Interviewer: The target is the transcription regulator PadR N-terminal domain-containing protein from unclassified Caudoviricetes: MLKTTNSLSLFCLALAKEPISGYNITKQIKSAWSHQQVYRECRRLSDAGLMTYEVKHNNGKPDSKLYTITSEGYRQIDVLVKKFERIINLGRDTPRFLLPALVQLNRSDMITVSATKDLLVLWQNKLIERAQTLKSEINSIKKSGKGFSAECMIYTEKLALNQAMYSSVAYSLRYDLV

The starting design is a 73-residue minibinder: MSEDDEEFVAVLRASKDRLRNMPGDFDARGLREFARELLAQVREALARGEMSDAFRRELERYARFLREFERSQ

Structure prediction before any mutation:
Amino acid sequence: MLKTTNSLSLFCLALAKEPISGYNITKQIKSAWSHQQVYRECRRLSDAGLMTYEVKHNNGKPDSKLYTITSEGYRQIDVLVKKFERIINLGRDTPRFLLPALVQLNRSDMITVSATKDLLVLWQNKLIERAQTLKSEINSIKKSGKGFSAECMIYTEKLALNQAMYSSVAYSLRYDLV
Amino acid sequence: MSEDDEEFVAVLRASKDRLRNMPGDFDARGLREFARELLAQVREALARGEMSDAFRRELERYARFLREFERSQ
């Protein structure tokens, strides 16, 4: 939960370099979080002083809140990026949507391409290491005669998700950074 | 159904929930390959038929899920 919320926080801050509504934030994250989750997070970030907002009055339409990142919001991005770097370096599971959030930070010019590349290369290397460990464990389980078991299934799924994440990180490293 | 089989069914159900809630930031090719590989293993186990009717039904449900999951990727 907190890890997923941290990725949403990062995404919202990254998208708020210029004034943006919670509706447009939700639209850009392609339904990864609900409108309710996004609106709640934008309110929380604003209450914490990480974003400010202005009310935009729309002729014949409901008013909208346009959020913009603050100086404290930029400092929070630094905190979150360092937190995610530590999680990656420890080889732990990363929160959902971390990769697209980091890509958005780069696209918003909130982290440099060099810093982003360094982080993705670190992540890629940790995924390679984890894949080797998972393959070794799966082979050991199969040699013990448990190739069709709950234990083998858990590790097989972990490996498949690891490889899917590796592919995504590798793709972004090659094609998604500016 | 044995205690080991009940644990396995719980793992299968948890796997289903994780995959249904998976975000779109994973490479679809890796997920399709995972689904195909696991589906082949499940089908092999079903063909051997050395299991309770209850466990067999759970494996058949999981096999259907994997096929649908692969197609959606």
């Amino acid at each position: 939960m907190l890890k997923t919320t941290n990725s949403l926080s990062l995404f919202c801050l990254a998208l708020a370099k210029e004034p943006i509504s919670g509706y447009n934030i939700t639209k850009q994250i392609k339904s990864a979080w609900s409108h309710q989750q996004v609106y709640r997070e934008c309110r929380r970030l604003s209450d914490a002083g990480l974003m400010t907002y202005e009310v935009k009055h729309n002729n014949g339409k409901p008013d909208s809140k346009l959020y913009t990142i603050t100086s404290e919001g930029y400092r929070q991005i630094d905190v979150l990026v360092k937190k995610f770097e530590r999680i990656i370096n420890l080889g732990r599971d990363t929160p959902r949507f971390l990769l697209p959030a980091l890509v958005q930070l780069n696209r918003s010019d909130m982290i440099t391409v060099s810093a982003t590349k360094d982080l993705l290369v670190l992540w890629q290397n940790k995924l390679i290491e984890r894949a080797q460990t998972l393959k070794s464990e799966i082979n050991s389980i199969k040699k013990s005669g448990k190739g069709f078991s709950a234990e083998c299934m858990i590790y097989t799924e972990k490996l498949a998700l690891n490889q899917a994440m590796y592919s995504s990180v590798a793709y972004s490293l090659r094609y998604d950074l500016v | 159904m044995s205690e080991d089989d009940e644990e396995f069914v719980a793992v299968l159900r948890a796997s289903k929930d994780r995959l249904r809630n998976m975000p779109g930031d994973f490479d679809a090719r890796g997920l399709r390959e995972f689904a195909r590989e696991l589906l082949a293993q499940v089908r092999e186990a079903l063909a051997r038929g050395e299991m309770s009717d209850a466990f067999r039904r759970e494996l058949e449900r999981y096999a259907r899920f994997l096929r649908e999951f692969e197609r959606s990727q």

Where do they meet?

Designer: Mostly along the target helix running through Met153, Glu157, Ala160 and Ala164. At one end, binder Phe8, Ala45 and Leu59 gather around the target's Phe148 loop. At the other, binder residues 21 to 27 meet target Arg96, Phe97, Ser167 and Ser168. All structures and mutation effects here are inferred from computed predictions, not measured.

Interviewer: Is Arg29→Ala in the binder beneficial, detrimental or neutral?

Designer: Neutral, by prediction. Neither side chain at this second-helix position holds a steady target contact, so there is apparently little to lose. The start remains the working design.

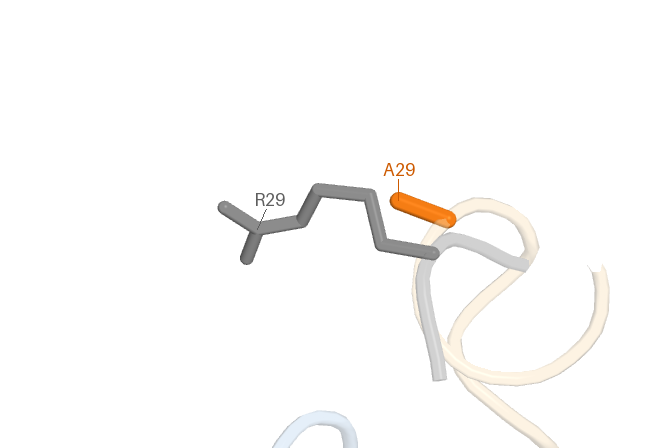
Arg29→Ala, with no target residue near enough to draw; close-ups show old side chains gray, new ones orange and target residues blue. Dashes in these pictures mark polar contacts in a single prediction; the discussion ignores those that don't recur across predictions.

Interviewer: Is Ser15→Ala/Phe26→Gly/Glu37→Ile worth it?

Designer: Probably not; binding is predicted to fall sharply, with no reliable placement on the target. Alanine cannot make Ser15's hydrogen bond to target Glu157, and glycine removes the loop ring resting on target Ala164 and Met165. Glu37 has no steady contact to lose. The first two are plausible causes, though neither is isolated.

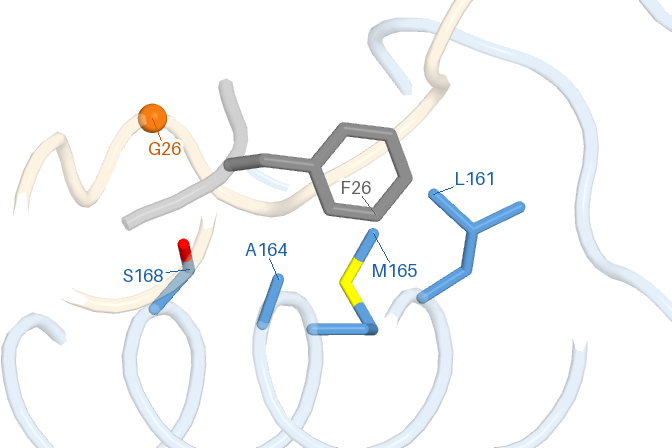
Phe26→Gly, overlaid on the earlier pose, with target Leu161, Ala164 and Met165.

Interviewer: Does Val42→Ile/Arg48→Ile/Tyr62→Ile count as a gain of binding?

Designer: No, predicted binding is about the same. Ile48 settles against target Phe148, which arginine only grazes, while position 42 loses its faint touch there and position 62 leaves target Met153. The binder shifts, and gains and losses may cancel. The working design stays.

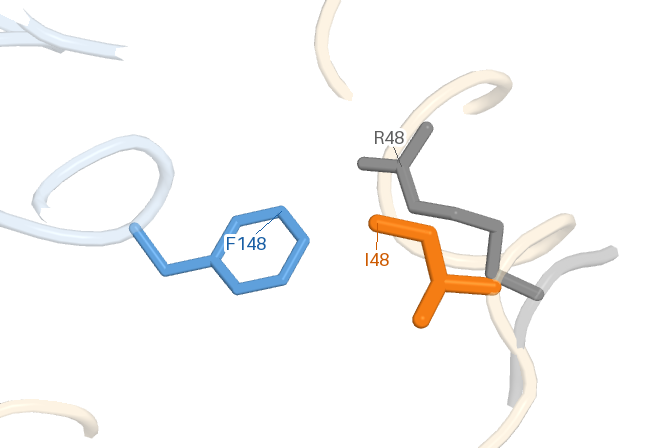
Arg48→Ile beside target Phe148, with the old binder overlaid on the new pose.

Interviewer: Does binding rise after Leu12→Lys/Pro23→Met?

Designer: No, it is predicted to fall steeply, and the binder's position becomes uncertain. Lysine brings a charge to a first-helix position bordering the target's nonpolar Met153. Methionine replaces a rigid proline lying against target Phe97. Either could be responsible.

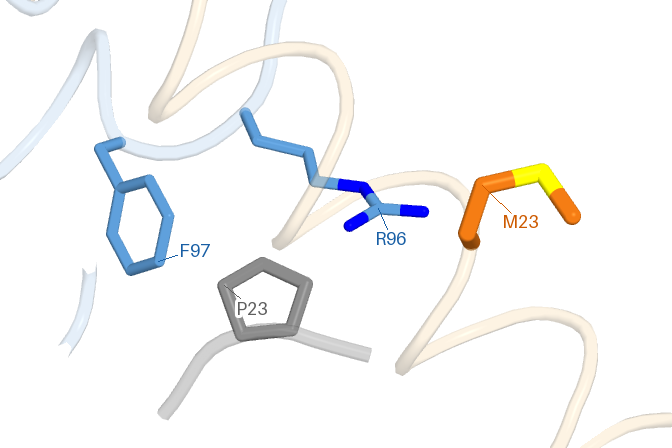
Pro23→Met, overlaid on the earlier pose, with target Arg96 and Phe97.

Interviewer: Is Leu19→His/Met22→Tyr/Phe34→Tyr a weaker or stronger partner?

Designer: Much weaker, it appears, with no dependable complex predicted. In the working design, Leu19 brushes target Glu157 and Leu161, Met22 rests on Leu161, and Phe34 covers target Thr156, Glu157 and Ala160. All become more polar around one stretch of helix, so I can't assign the blame.

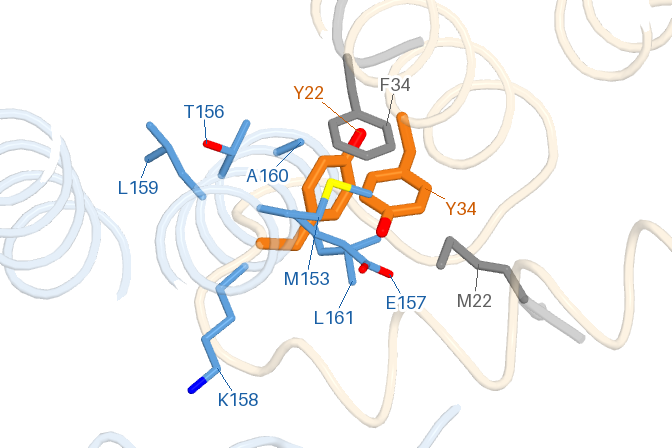
Phe34→Tyr and Met22→Tyr, overlaid on the earlier pose, near target Glu157, Ala160 and Leu161.

Interviewer: Would Pro23→Phe/Leu59→Gln make the binder better?

Designer: Probably not; it looks far worse, with no clear binding arrangement predicted. The proline against target Phe97 is replaced again, and polar glutamine displaces the third-helix leucine against target Phe148. Both designs lacking Pro23 fare badly, but each carries another mutation.

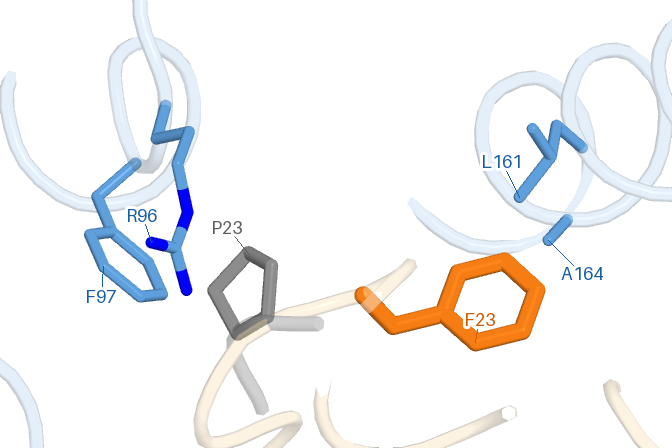
Pro23→Phe near target Arg96, Phe97 and Leu161.

Interviewer: How would you label Leu12→Phe/Asp27→Lys/Ala45→Phe?

Designer: Strongly detrimental in the prediction, which finds no settled fit. Asp27, in the binder's loop, hydrogen-bonds to target Ser167 and, through its backbone, to Ala164 and Ser168. Lysine reverses its charge and lengthens it. The new rings may also crowd target Met153 and Phe148.

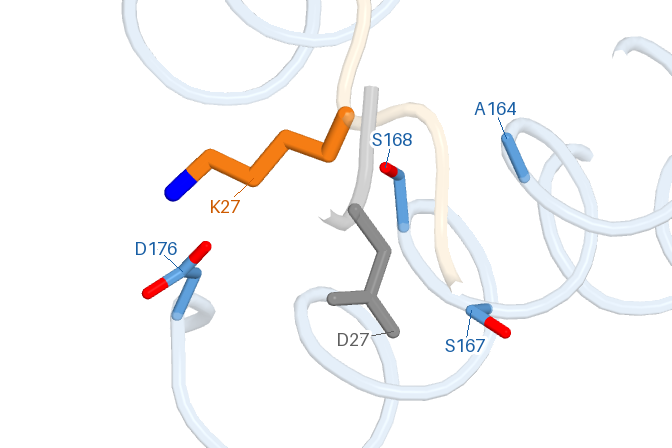
Asp27→Lys, overlaid on the earlier pose, with target Ala164, Ser167 and Ser168.

Interviewer: What about Asp25→Asn/Phe26→Tyr/Leu31→Ala? Worth making?

Designer: Probably not; a large drop in binding is expected, with no trustworthy pose. Asp25, which hydrogen-bonds to the backbone of target Phe97, loses its charge. Phe26 gains a hydroxyl beside target Ala164 and Met165, and Leu31 loses the bulk that reaches Ala164. Modest changes may add up in one patch.

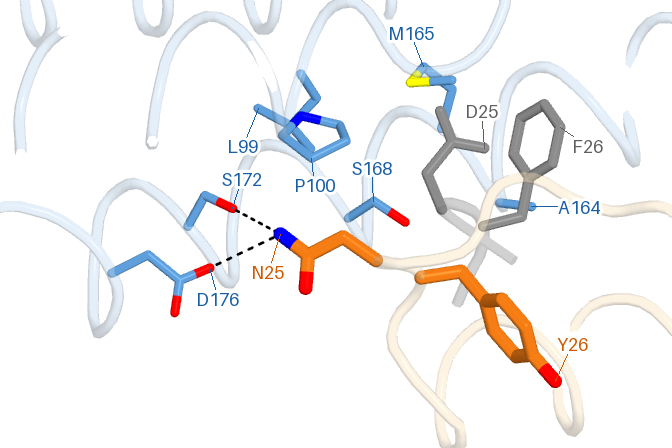
Asp25→Asn and Phe26→Tyr near target Pro100, Ala164, Met165 and Ser168.

Interviewer: Should Phe34→Tyr alone be considered a gain-of-binding design?

Designer: Yes, it gains predicted binding and becomes the working design. The ring still covers target Thr156, Glu157 and Ala160, so the contacts don't explain the gain, though a hydroxyl could suit that partly polar surface. The earlier collapse with Tyr34 therefore probably involves Leu19→His or Met22→Tyr.

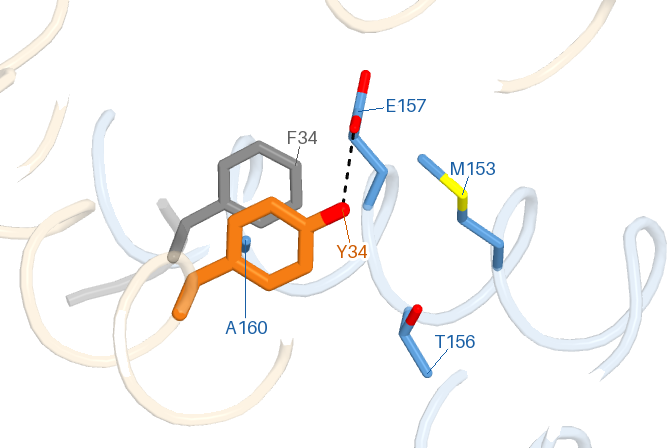
Phe34→Tyr with target Thr156, Glu157 and Ala160.

Interviewer: Does binding go up with Arg48→Gln?

Designer: No, the prediction has it falling, so we keep arginine. Neither residue makes a steady target contact here, and the contacts leave the loss unexplained.

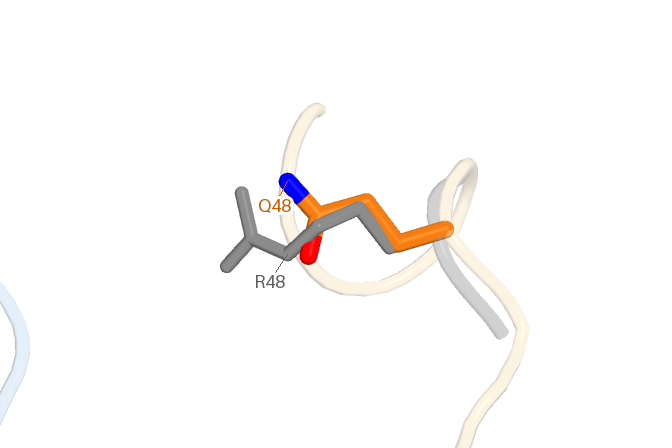
Arg48→Gln, with the old binder overlaid on the new pose and no target residue near enough to draw.

Interviewer: Weaker or stronger with Asp27→Leu/Gln41→His/Gln73→Ser?

Designer: Far weaker, as modelled. Leu27 lies against target Ala164 and Met165, but the loop's backbone hydrogen bonds to Ala164 and Ser168 disappear, as does binder Asp25's bond to target Phe97. His41 only skims target Phe148, where glutamine sits snugly, and position 73 stays clear of the target. I suspect nonpolar packing cannot replace the loop's polar network.

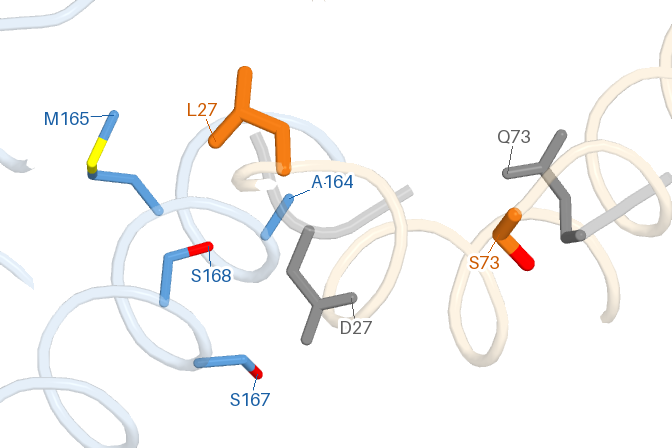
Asp27→Leu and Gln73→Ser, with target Ala164, Met165, Ser167 and Ser168.

Interviewer: Would Phe8→His/Asp27→Ser/Arg29→Lys improve it?

Designer: Probably not; predicted binding looks much worse. His8 gains a hydrogen bond to the backbone of target Ala150 but gives up phenylalanine's contact with target Phe148. Ser27 keeps the backbone bond to target Ser168 while losing Ala164 and Ser167. Position 29 still has no steady contact. Both ends of the interface may be loosening.

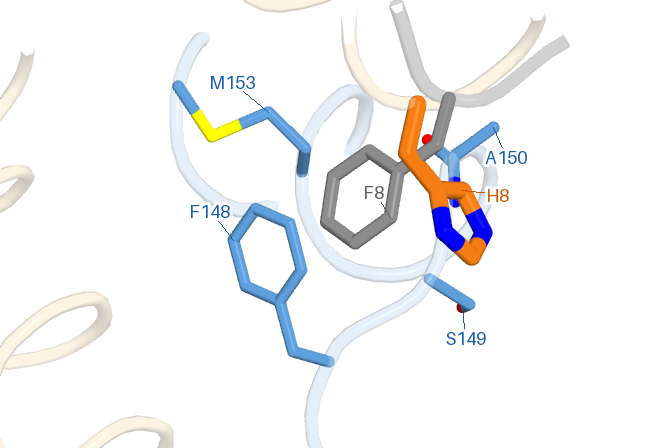
Phe8→His with target Phe148, Ser149, Ala150 and Met153.

Interviewer: Which label fits Phe8→Met/Asp25→Phe/Leu38→Lys?

Designer: Heavily detrimental, by prediction, with no credible docking. Methionine removes the ring against the target's Phe148 loop, phenylalanine lacks Asp25's hydrogen-bonding side chain near target Phe97, and lysine puts a charge near target Met153. Any of them could contribute.

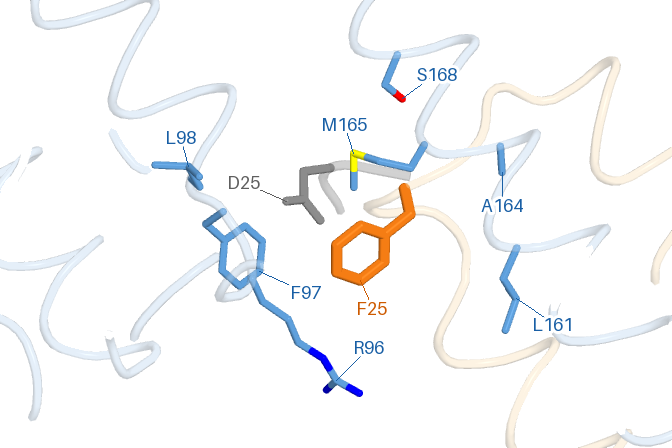
Asp25→Phe, overlaid on the earlier pose, near target Arg96, Phe97 and Ser168.

Interviewer: I'm thinking about Glu37→Ile/Glu44→Asp. Worth it?

Designer: Probably, yes. A large gain in binding is predicted, and this becomes the working design. Neither glutamate has a steady contact, whereas Ile37 nestles against target Ala160 and Gln163, and Asp44 just reaches target Phe148. Binder Asp25 also gains a salt bridge to target Arg96. Isoleucine covering the small, nonpolar alanine is the likelier explanation, though it isn't isolated, and it doesn't rescue the earlier design carrying Ala15 and Gly26.

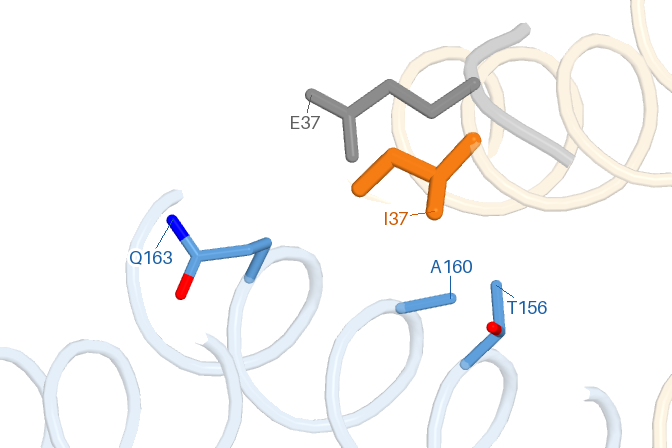
Glu37→Ile with target Thr156, Ala160 and Gln163, the old binder overlaid on the new pose.

Interviewer: Is Phe26→Asn/Gln41→Phe/Val42→Tyr a gain-of-binding design?

Designer: No, it loses a great deal of predicted binding and has no convincing pose. Asparagine removes the nonpolar cover over target Ala164 and Met165. Gln41 now hydrogen-bonds to the backbone of target Gly147, which phenylalanine's side chain cannot do. Tyr42 adds bulk near target Met153 and might crowd it.

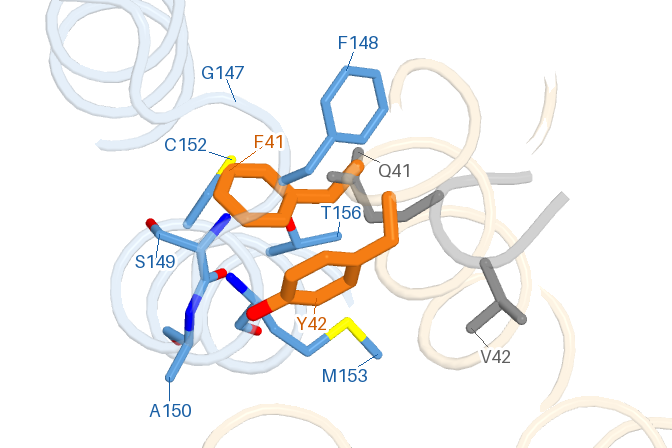
Gln41→Phe and Val42→Tyr, overlaid on the earlier pose, near target Gly147, Phe148 and Met153.

Interviewer: Does binding rise after Ile37→Gln/Asp44→Lys/Tyr62→Val?

Designer: No, it is expected to fall sharply, with no secure placement. Position 37 turns polar against target Ala160, position 44 reverses charge near target Phe148, and valine shortens the side chain reaching target Met153. An earlier design tolerates isoleucine at 62, which points tentatively to the other two.

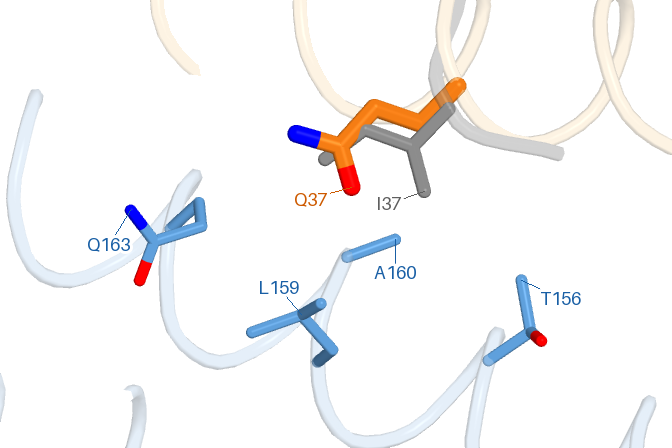
Ile37→Gln with target Thr156, Ala160 and Gln163.

Interviewer: Is Gly24→Ala/Asp25→Glu/Arg29→Ala a weaker or stronger partner?

Designer: Stronger, the prediction suggests, and we carry it forward. Glu25 keeps aspartate's salt bridge to target Arg96 and hydrogen bond to Phe97's backbone. Ala24 adds light contacts with the target's Ile29, Lys30 and Ala32, and may steady the end of the first helix. Binder Ala29 only brushes target Ser167, and that mutation alone is neutral in the starting design, so positions 24 and 25 are likelier contributors.

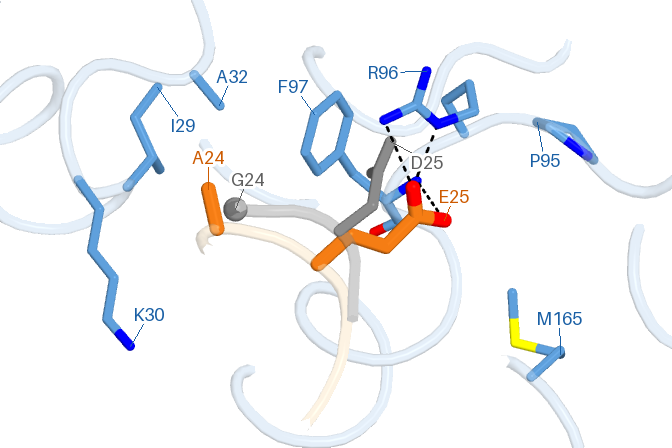
Asp25→Glu and Gly24→Ala near target Ile29, Lys30, Ala32, Arg96 and Phe97.

Interviewer: Which design is best overall?

Designer: That one, predicted to bind far better than the start, with a confidently modelled interface. It carries Gly24→Ala/Asp25→Glu/Arg29→Ala/Phe34→Tyr/Glu37→Ile/Glu44→Asp: MSEDDEEFVAVLRASKDRLRNMPAEFDAAGLREYARILLAQVRDALARGEMSDAFRRELERYARFLREFERSQ

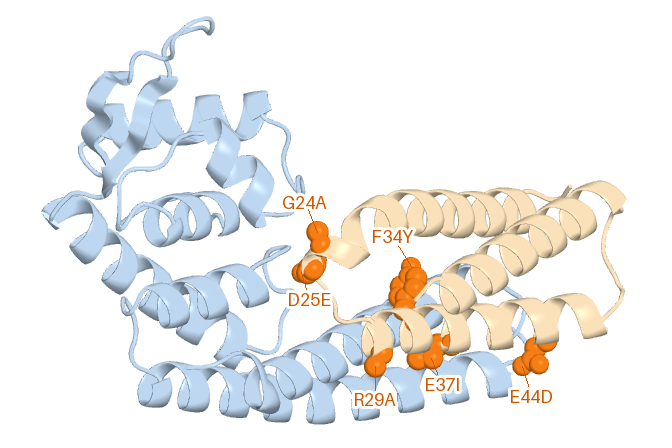
The final complex, with the target pale blue, the binder pale orange and side chains that differ from the start as orange spheres.

Interviewer: What does this target want from a binder?

Designer: The predictions favor nonpolar cover along the target helix: binder Phe8 over Phe148 and Met153, Val11, Leu12 and Leu38 against Met153, Met22 on Leu161, Phe26 on Ala164 and Met165, and Ile37 on Ala160. Tyrosine is preferred to phenylalanine at 34, and in the final model it hydrogen-bonds to target Glu157.

Around that, they favor matched polar partners: binder Arg18 for target Glu157, an acid at 25 for Arg96, Asp27 for Ser167 and Ser168, and Gln41 for Gly147's backbone.

They disfavor designs that put charges into the nonpolar patches, lose the rings at 8 or 26, or replace Pro23 or Asp27. Those warnings come from combined mutations, so each position's share remains uncertain.